# Antibody Fv substitutions against a DUF7674 family protein

The target is a DUF7674 family protein from Gammaproteobacteria.

Target sequence: MIVNENCMKLILNKVPEFELAWQAHLEFWGDEKAGLSNDLSEFASYLVDNIETLSIDKRQDIFLFIETCLNEGDESVKDAVATCLLENLLNAVSEGRVDSKLFVNLLGQESKKFCKSWDEFTGVKTPGL

Starting Fv, numbered sequentially along each chain (H: heavy, L: light; target residues take no prefix): VH: EVQLVQSGAEVKKPGASVKVSCKASGYTFTKYYMHWVRQAPGQGLEWIGYIRLYIGSTTYRRKFQGRVTMTADTSTSTVYMELSSLRSEDTAVYYCARSPLIRGGLDYLDYWGQGTLVTVSS VL: DVQVTQSPSSLSASVGDRVTITCRSSQSFLYKSNPNRLSWYLHKPGKAPQLLIYEVSNRASGVPDRFSGSGSGTDFTLTISSLQPEDFATYYCQQRIGEMLTFGQGTKVEIK

Co-folded model of the target and the binder:
């Protein structure tokens, strides 16, 4: 079960490359808990900045994990992954900061459903979607 | 014309709860985010949190986590903020404010309600 | 706690003066993917706050062109090129940090 308390540990195990950014994130928040929303927003920022340098296998692992969160996560994990990870990633595409072709074909069924819903709500067409 | 109309002033005792409403008109309610911001006497603006109206999820500033609940009724285009376990330092004017519907719209608050004074006194 | 720091906290100026208010992000946005997420608000007693500038430099609808915003990295500026009597107010900057919005502490502008 993917729960609020273990989600980021699982991400860090799968994406050790994120560790440096994660430590800076922890230092920024200091003694305060950032919360899962802020934690996943930080991972979204990492992906925007670094997805081009990640191998295709690593990208596949990441987007499979995102799909697993949407299927098997508790309600707080599902909400945060959709709104603080996927929503932020698509927003960065619209701002010209990342190319959607790097990941759209890796989106699982639930991930793609959310991303299409976000395009519809915002009136924006994400390329490849 | 976009309007955000809030419920009237409230006087509460410490330990009570307050529920403030914000009725939106002039735009498509569910295509925006609704934030709550307060200002205590002599203080600056303090962000409390927001509700994503398109899916109903909420995000709260850490100091309010556990005391604040934001809900919405899409049939009446109304957002509610409930703050429990009130203390004298919760005395403030509470504003609702929306974020515009575009990618990244969480970043600024383009329209604000008129404010609701909540006074907590023993 | 996460903060955005404004300076000065107050100032007095005459009609026609150029006024500059600065806002400094507390840190780490230098490496984050969205450094453009800063806005400015005007707040007069008894009124709701009003958006002036969004995304660093874009004027909101109806805002006079004497108001301008600029900045990059951690340092941002609101400029009023020629102060008018209606411009006395408290000004706030605001950024998104993670999933949270954070306001500066405010700058009160008083007309001499």
């Amino acid at each position: 079960m993917i729960v609020n308390e273990n989600c980021m540990k699982l991400i860090l195990n799968k994406v050790p490359e994120f560790e440096l950014a994660w430590q800076a994130h922890l230092e920024f928040w200091g003694d305060e808990k950032a919360g899962l929303s802020n934690d996943l927003s930080e991972f979204a920022s990492y992906l925007v900045d670094n997805i081009e340098t990640l191998s295709i296998d690593k990208r596949q692992d990441i987007f499979l994990f995102i799909e697993t969160c949407l299927n098997e996560g508790d309600e707080s994990v599902k909400d945060a992954v959709a709104t603080c990870l996927l929503e932020n990633l698509l927003n960065a595409v619209s701002e010209g900061r990342v190319d959607s072709k790097l990941f759209v074909n890796l989106l699982g069924q639930e991930s793609k459903k959310f991303c299409k819903s976000w395009d519809e709500f915002t009136g924006v067409k994400t390329p490849g979607l | 014309e976009v309007q955000l109309v809030q419920s009237g002033a409230e006087v509460k005792k410490p330990g009570a709860s307050v529920k403030v409403s914000c009725k939106a008109s002039g735009y498509t309610f569910t295509k925006y985010y609704m934030h709550w911001v307060r200002q205590a006497p002599g203080q600056g603006l303090e962000w409390i949190g927001y509700i994503r109206l398109y899916i109903g999820s909420t995000t709260y500033r850490r100091k309010f986590q556990g005391r604040v609940t934001m809900t919405a009724d899409t049939s009446t285009s109304t957002v509610y903020m409930e703050l429990s376990s009130l203390r004298s330092e919760d005395t403030a004017v509470y504003y609702c404010a929306r974020s515009p519907l575009i990618r990244g719209g969480l970043d600024y608050l383009d329209y604000w309600g008129q404010g609701t004074l909540v006074t907590v006194s023993s | 706690d996460v903060q955005v720091t404004q300076s000065p906290s107050s100032l007095s100026a005459s009609v026609g003066d150029r006024v500059t208010i600065t806002c400094r992000s507390s840190q780490s946005f230098l490496y984050k993917s969205n450094p453009n997420r800063l806005s400015w608000y005007l707040h007069k007693p008894g009124k709701a706050p009003q958006l002036l500038i969004y995304e660093v430099s874009n004027r909101a609808s109806g805002v006079p062109d004497r108001f301008s915003g600029s900045g990059s990295g951690t340092d941002f500026t609101l400029t009023i090129s020629s102060l008018q009597p209606e411009d006395f107010a408290t000004y706030y900057c605001q950024q998104r940090i993670g999933e949270m919005l954070t306001f500066g502490q405010g700058t009160k502008v008083e007309i001499k």

All structures and binding effects described here are computed predictions, not measurements.

## CDR-H3, CDR-L1 and neighbouring loops

The first variant combines H:R103K and H:G104D. H:Arg103 forms a salt bridge with Asp119, hydrogen-bonds to Ser94, Thr122 and the Leu90 backbone, and lies against Trp118, while H:Gly104 grazes Asn91 and Glu95. Once the pair is introduced, the Fv is predicted to bind far more weakly, and the starting design remains the running best. No reliable pose emerges. Lysine may lose arginine's hydrogen bonds without compensation, or Glu95 may repel the aspartate.

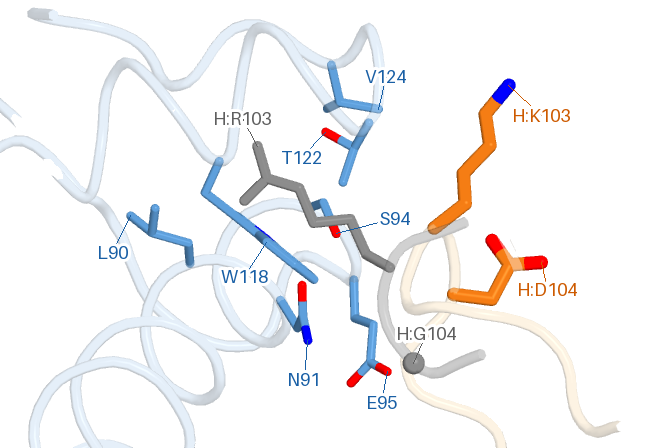
H:R103K and H:G104D near Asn91, Ser94, Glu95 and Trp118, with old side chains gray, new ones orange and target residues blue. In every panel, a dashed line is a polar contact in that particular model; the discussion ignores those that don't recur across predictions.

Next come H:T30N and L:S33N. H:Thr30 has no lasting target contact, whereas L:Ser33 touches Val48 and hydrogen-bonds to Arg97. This pair tends to improve predicted binding, and the variant becomes the running best. H:Asn30 brushes Phe121, H:Lys31 settles against the same ring, and L:Asn33 holds no steady contact. An unfavorable approach of L:Asp1 to Glu32 also disappears. These changes may outweigh the lost bonds, although neither substitution can be credited alone.

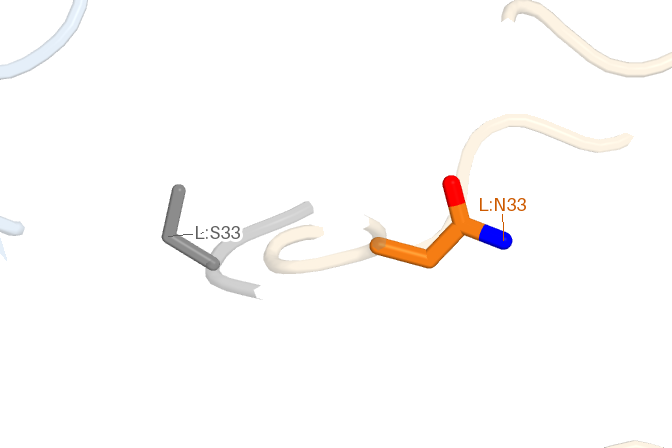
L:S33N, with the old binder laid onto the new pose and no target residue near enough to draw.

H:I55F, L:P35N and L:R37Y alter a light touch on Thr83 and Phe114, packing against Glu95, and a salt bridge to Glu95, respectively. The variant's predicted affinity sinks far below the running best. H:Phe55 packs against Thr83, Phe114 and Trp118, but both light-chain positions disengage, H:Ser57 leaves Asp79, and L:Asp1 again approaches Glu32. The added aromatic packing apparently cannot repay these costs.

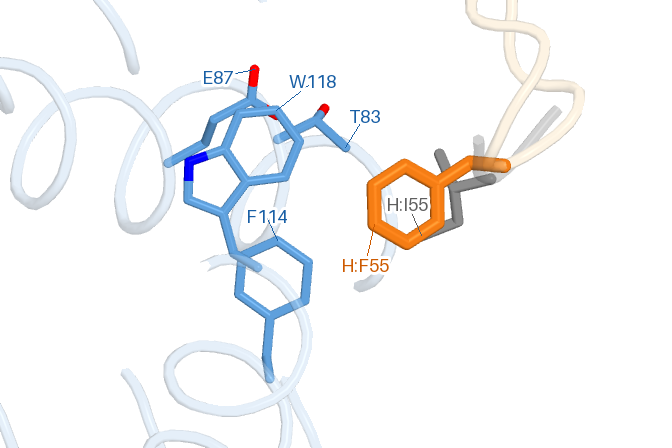
H:I55F among Thr83, Glu87, Phe114 and Trp118.

Another variant carries H:R103M, L:F29H and L:R96Y. H:Arg103 holds its network around Asp119, L:Phe29 rests on Phe28, and L:Arg96 just reaches Asn88. The computed verdict is strongly detrimental, and the binding geometry is uncertain. Methionine offers a long side chain without arginine's charge or hydrogen-bond donors, a plausible cost, but the light-chain substitutions may also contribute.

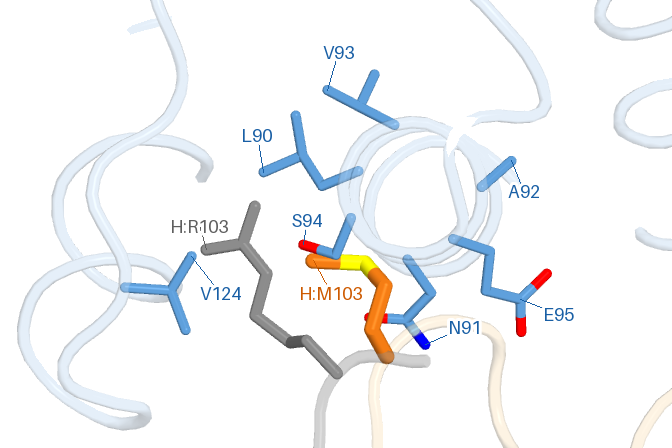
H:R103M laid onto the earlier pose, near Leu90, Asn91, Ser94 and Val124.

L:K32S and L:P35R both fall in CDR-L1. L:Lys32 forms a salt bridge with Glu42, hydrogen-bonds to His25 and contacts Phe28, while L:Pro35 lies against Glu95. With both introduced, the Fv becomes a weaker binder in the prediction. L:Ser32 only skims Ser45, Asp49 and Arg97. L:Arg35 gains a salt bridge to Glu95 but presses against Arg97, so repulsion probably offsets that gain while the lysine's contacts go unreplaced.

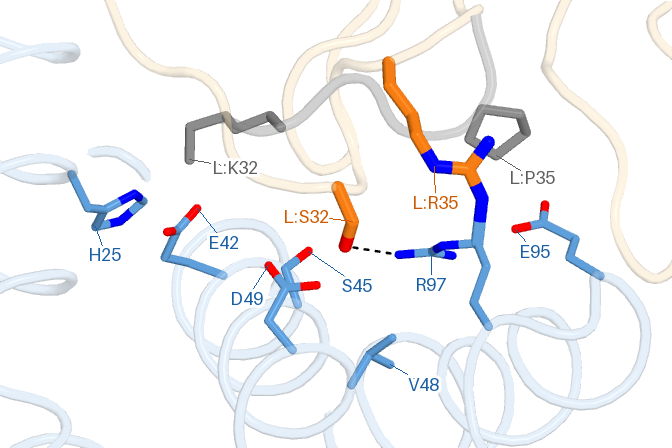
L:K32S and L:P35R with His25, Glu42, Glu95 and Arg97.

## CDR-L3 with CDR-H1 and CDR-H2

H:Y33Q, H:Y54F and L:G98A are tested together. H:Tyr33 hydrogen-bonds to Glu87, H:Tyr54 lies on Trp118 and Phe121, and L:Gly98 lightly meets Asn38 and Ser41. The combination tends to worsen modelled binding sharply and yields no dependable pose. The shorter glutamine may fail to reach Glu87, or alanine may strain CDR-L3; the effect of H:Y54F cannot be separated out.

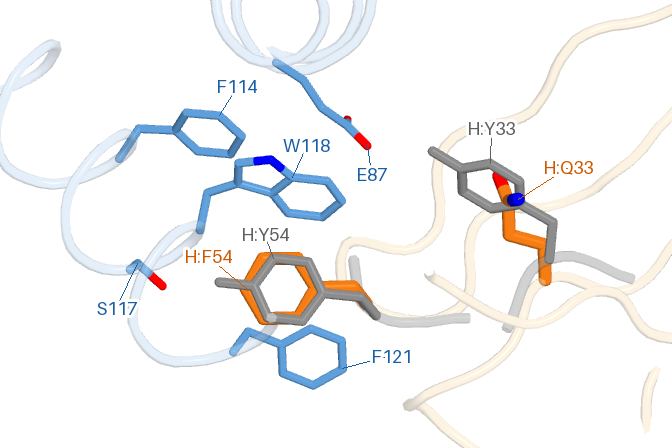
H:Y54F and H:Y33Q near Glu87, Phe114, Trp118 and Phe121.

The next variant combines L:N34S, L:E99Q and L:M100R. L:Asn34 grazes Glu95, and L:Met100 contacts Trp29 and Asn38. L:Glu99 sits against Ser37 and Cys84, hydrogen-bonding to Ser41, Asn88 and, through its own backbone, Asn38. Affinity is expected to fall far below the running best, and the Fv cannot be placed with confidence. Glutamine has glutamate's shape but accepts hydrogen bonds less strongly, and arginine may suit the surface of Trp29 less well than methionine.

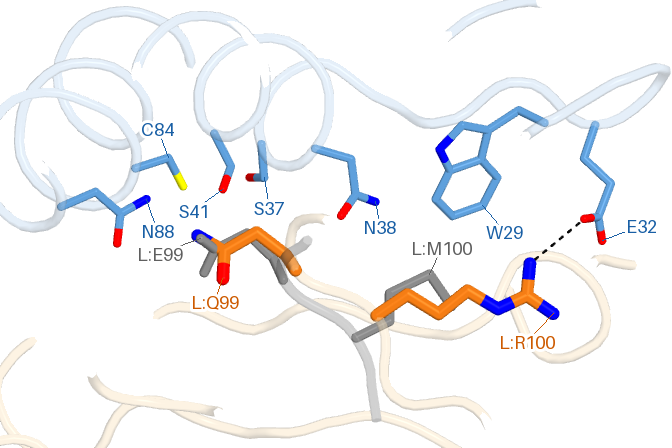
L:E99Q and L:M100R beside Trp29, Asn38, Ser41 and Asn88.

H:Y33M, H:I55V and L:I97V change the tyrosine bonded to Glu87, an isoleucine at the edge of Thr83 and Phe114, and an isoleucine resting on Phe28. The predicted verdict is detrimental. L:Val97 keeps Phe28 and H:Val55 still brushes Thr83, but H:Met33 makes no stable contact. Loss of the hydroxyl that donates to Glu87 is the likeliest cause, consistent with the earlier glutamine variant.

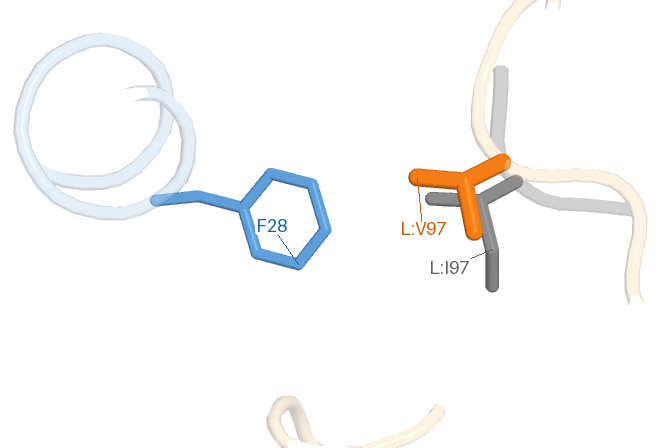
L:I97V against Phe28.

## CDR-H3 and the aromatic patch around Phe121

H:R103Y is paired with L:P35G, replacing the arginine that bridges to Asp119 and the proline that lies on Glu95. Once these are introduced, the Fv is expected to become a far weaker binder. No trustworthy pose is available to explain this. Tyrosine may fit poorly within this particular CDR-H3 sequence, or glycine may loosen CDR-L1.

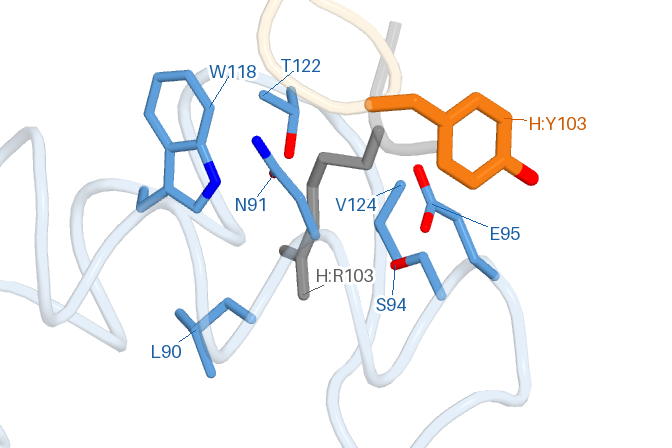
H:R103Y laid onto the earlier pose, near Asn91, Ser94, Trp118 and Thr122.

H:R103Y is next combined with H:Y54F and H:I102G. H:Arg103 holds the Asp119 network, H:Tyr54 contacts Trp118 and Phe121, and H:Ile102 has no persistent partner. This set tends to improve predicted binding greatly, and all three substitutions enter the running best.

H:Phe54 now spans Phe114, Ser117, Trp118 and Phe121. H:Tyr103 leaves the arginine's site, resting on Arg97 and bonding through its backbone to Glu95, while H:Gly102 grazes Asn91 and Glu95. New hydrogen bonds join H:Tyr33 to Asn91, H:Asn30 to the Phe121 backbone and H:Arg52 to the Thr83 backbone. Glycine plausibly lets the loop rearrange around tyrosine, and phenylalanine may sit more snugly in the nonpolar patch. Both aromatic substitutions also occur in losing variants, so context evidently matters.

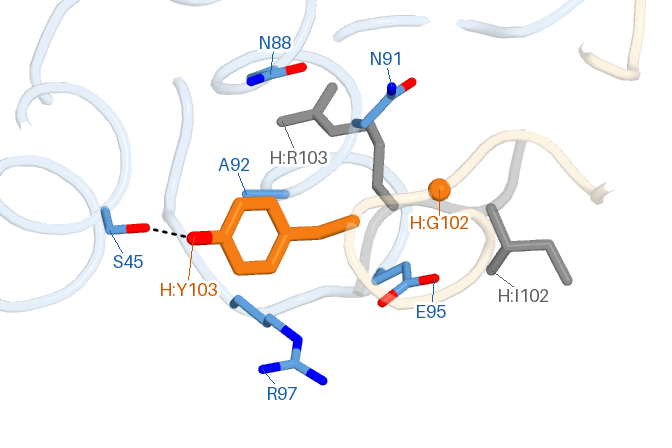
H:R103Y and H:I102G near Ser45, Asn88, Glu95 and Arg97, with the old binder laid onto the new pose.

H:F54A, H:G102D and L:G98L follow. H:Phe54 covers the aromatic patch, H:Gly102 lies close to Asn91 and Glu95, and L:Gly98 close to Asn38 and Ser41. The variant's computed affinity drops far below the running best, with no credible pose. Each substitution is a possible cause: alanine removes the ring, aspartate brings negative charge toward Glu95, and leucine adds bulk where there may be little room.

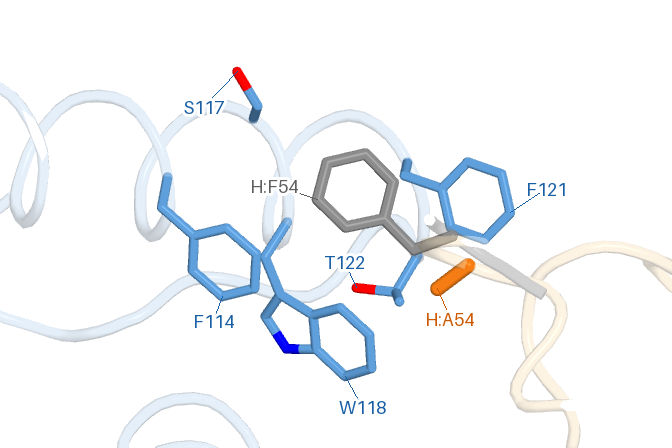
H:F54A laid onto the earlier pose, facing Phe114, Ser117, Trp118 and Phe121.

H:N30T and H:F54Y restore two starting residues. H:Asn30 hydrogen-bonds to the backbone of Phe121, whose ring belongs to the patch under H:Phe54. The modelled verdict is strongly detrimental. H:Thr30 still touches Phe121 but loses the bond, H:Tyr54 no longer reaches Phe114, and H:Arg52 loses its bond to Thr83. Threonine is probably too short, and the tyrosine hydroxyl may keep the ring from seating fully.

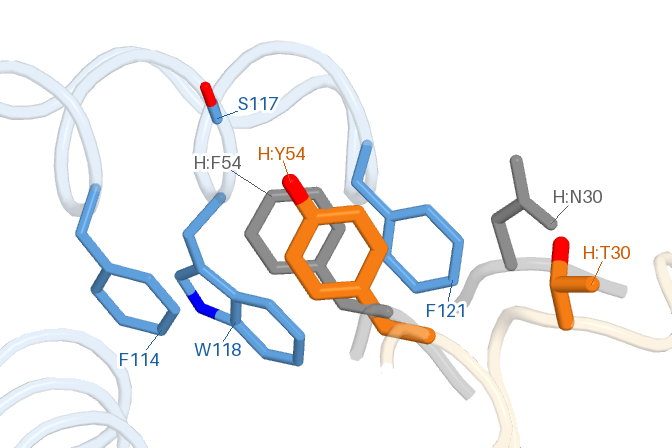
H:F54Y and H:N30T with Phe114, Ser117, Trp118 and Phe121.

H:F54Y is also paired with L:E99Q, changing both the ring on the aromatic patch and the carboxylate bonded to Ser41 and Asn88. With these in place, the Fv becomes a much weaker predicted binder, and its orientation is unresolved. Both substitutions have appeared in other losing variants, which suggests, without isolating either, a preference for phenylalanine and glutamate.

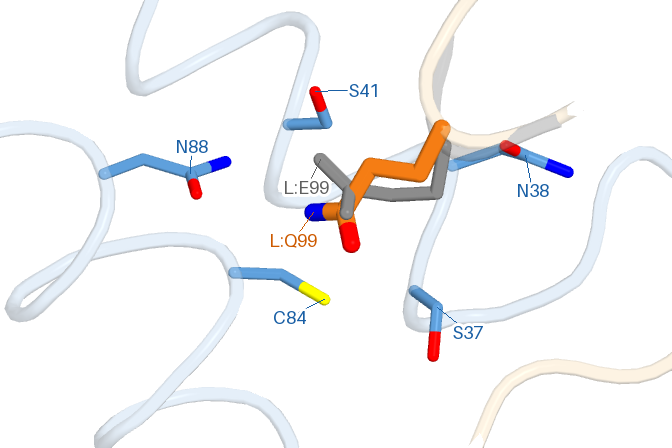
L:E99Q laid onto the earlier pose, among Ser37, Asn38, Ser41, Cys84 and Asn88.

## Polar contacts of CDR-H1, CDR-H2 and the light chain

In the variant with H:N30R and L:R96L, the outgoing asparagine bonds to the Phe121 backbone, and the outgoing arginine only skirts Ser41 and Asn88. The pair tends to worsen computed binding severely. H:Arg30 keeps the backbone bond, but L:Leu96 has no steady contact, the pose shifts, and H:Ser57 and H:Thr74 lose Asp79 and Phe121, respectively. The local contacts explain little; L:Arg96 may support its loop, or the larger H:Arg30 may displace the Fv.

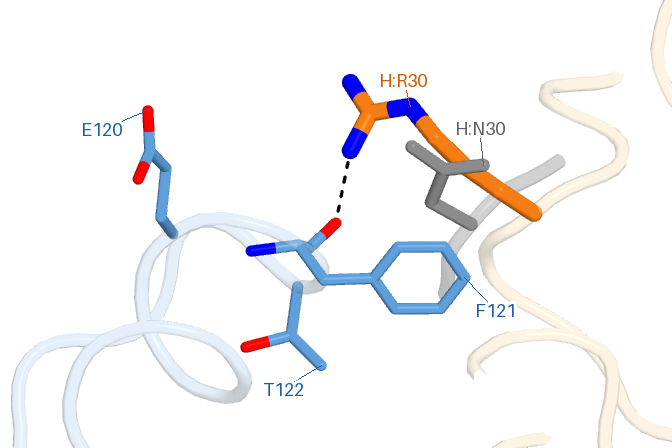
H:N30R beside Glu120, Phe121 and Thr122.

H:K31R and H:T59Q replace a lysine lying against Thr122 and a threonine with no regular target contact. The variant's predicted affinity rises above the running best, and both substitutions are carried forward. H:Arg31 hydrogen-bonds to the backbones of Thr122 and Gly123, and H:Gln59 to Ser37. The longer side chains seem to reach polar groups that were out of range, outweighing the loss of the salt bridge between L:Lys32 and Glu42.

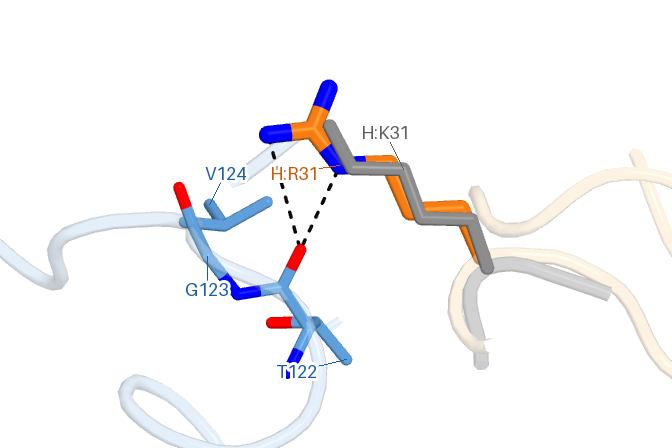
H:K31R alongside Thr122, Gly123 and Val124.

H:R52D comes with L:P35A. H:Arg52 forms a salt bridge with Glu87 and hydrogen-bonds to Asn88 and the Thr83 backbone, while L:Pro35 now rests on Arg97. The predicted verdict is heavily detrimental, and no convincing complex forms. Charge reversal beside Glu87 is the most plausible reason, though losing the proline may add to it.

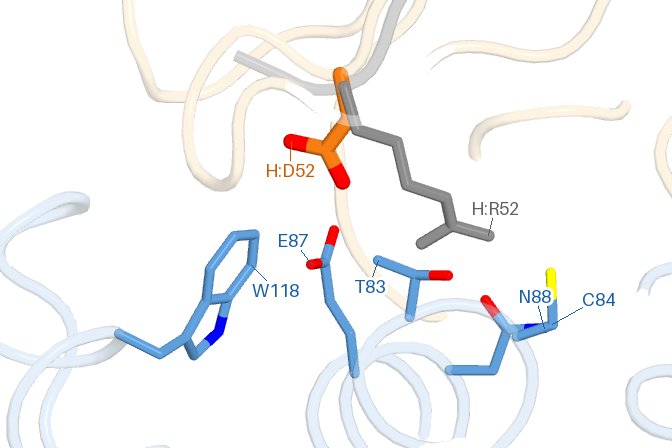
H:R52D laid onto the earlier pose, near Thr83, Glu87 and Asn88.

H:R31N and L:Y31N place an asparagine in each chain. H:Arg31 bonds to the Thr122 and Gly123 backbones, while L:Tyr31 hydrogen-bonds to Glu42 and contacts Ala21, Ser45 and Asp49. Once both are introduced, predicted binding is neither clearly tighter nor weaker, and the running best is retained. H:Asn31 merely brushes Thr122, and L:Asn31 keeps only Asp49. A new bond from the H:Leu101 backbone to Asn91 may compensate, or the lost contacts may contribute little.

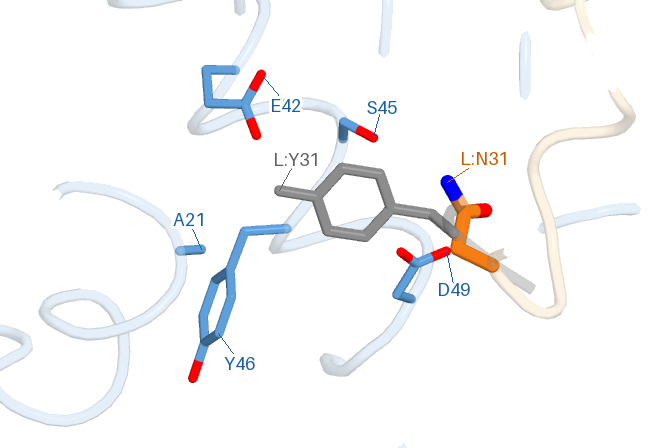
L:Y31N with Ala21, Glu42, Ser45 and Asp49.

## The whole interface

The best design carries H:T30N, H:K31R, H:Y54F, H:T59Q, H:I102G, H:R103Y and L:S33N. It is predicted to bind far better than the start, with a confidently modelled interface.

Final sequence: VH: EVQLVQSGAEVKKPGASVKVSCKASGYTFNRYYMHWVRQAPGQGLEWIGYIRLFIGSTQYRRKFQGRVTMTADTSTSTVYMELSSLRSEDTAVYYCARSPLGYGGLDYLDYWGQGTLVTVSS VL: DVQVTQSPSSLSASVGDRVTITCRSSQSFLYKNNPNRLSWYLHKPGKAPQLLIYEVSNRASGVPDRFSGSGSGTDFTLTISSLQPEDFATYYCQQRIGEMLTFGQGTKVEIK

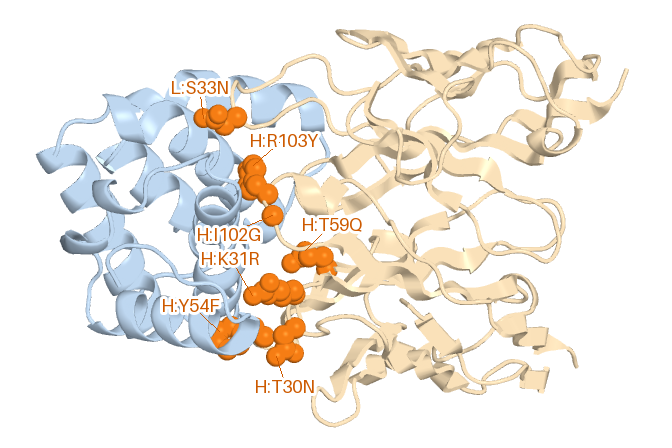
The final complex, with the target pale blue, the binder pale orange and side chains that differ from the start as orange spheres.

The predictions favor a nonpolar aromatic ring, H:Phe54, on the patch formed by Phe114, Trp118 and Phe121. Beside it they favor matched polar partners: H:Arg52 and H:Tyr33 for Glu87, and L:Glu99 for Ser41 and Asn88. In CDR-H3, tyrosine at H:103 succeeds in company with H:Gly102 and H:Phe54; in the final complex it hydrogen-bonds to Ser45 and lies against Asn88, Ala92 and Glu95. Hydrogen-bonding side chains with enough reach, such as H:Asn30 and H:Gln59, extend the interface, whereas H:Arg31 and L:Tyr31 appear jointly replaceable.

The predictions disfavor acidic residues facing Glu87 or Glu95, loss of the H:Tyr33 hydroxyl or the L:Glu99 charge, larger residues at L:Gly98, and replacement of L:Pro35 or L:Arg96. Every variant carries several substitutions, so these preferences are inferred from combinations.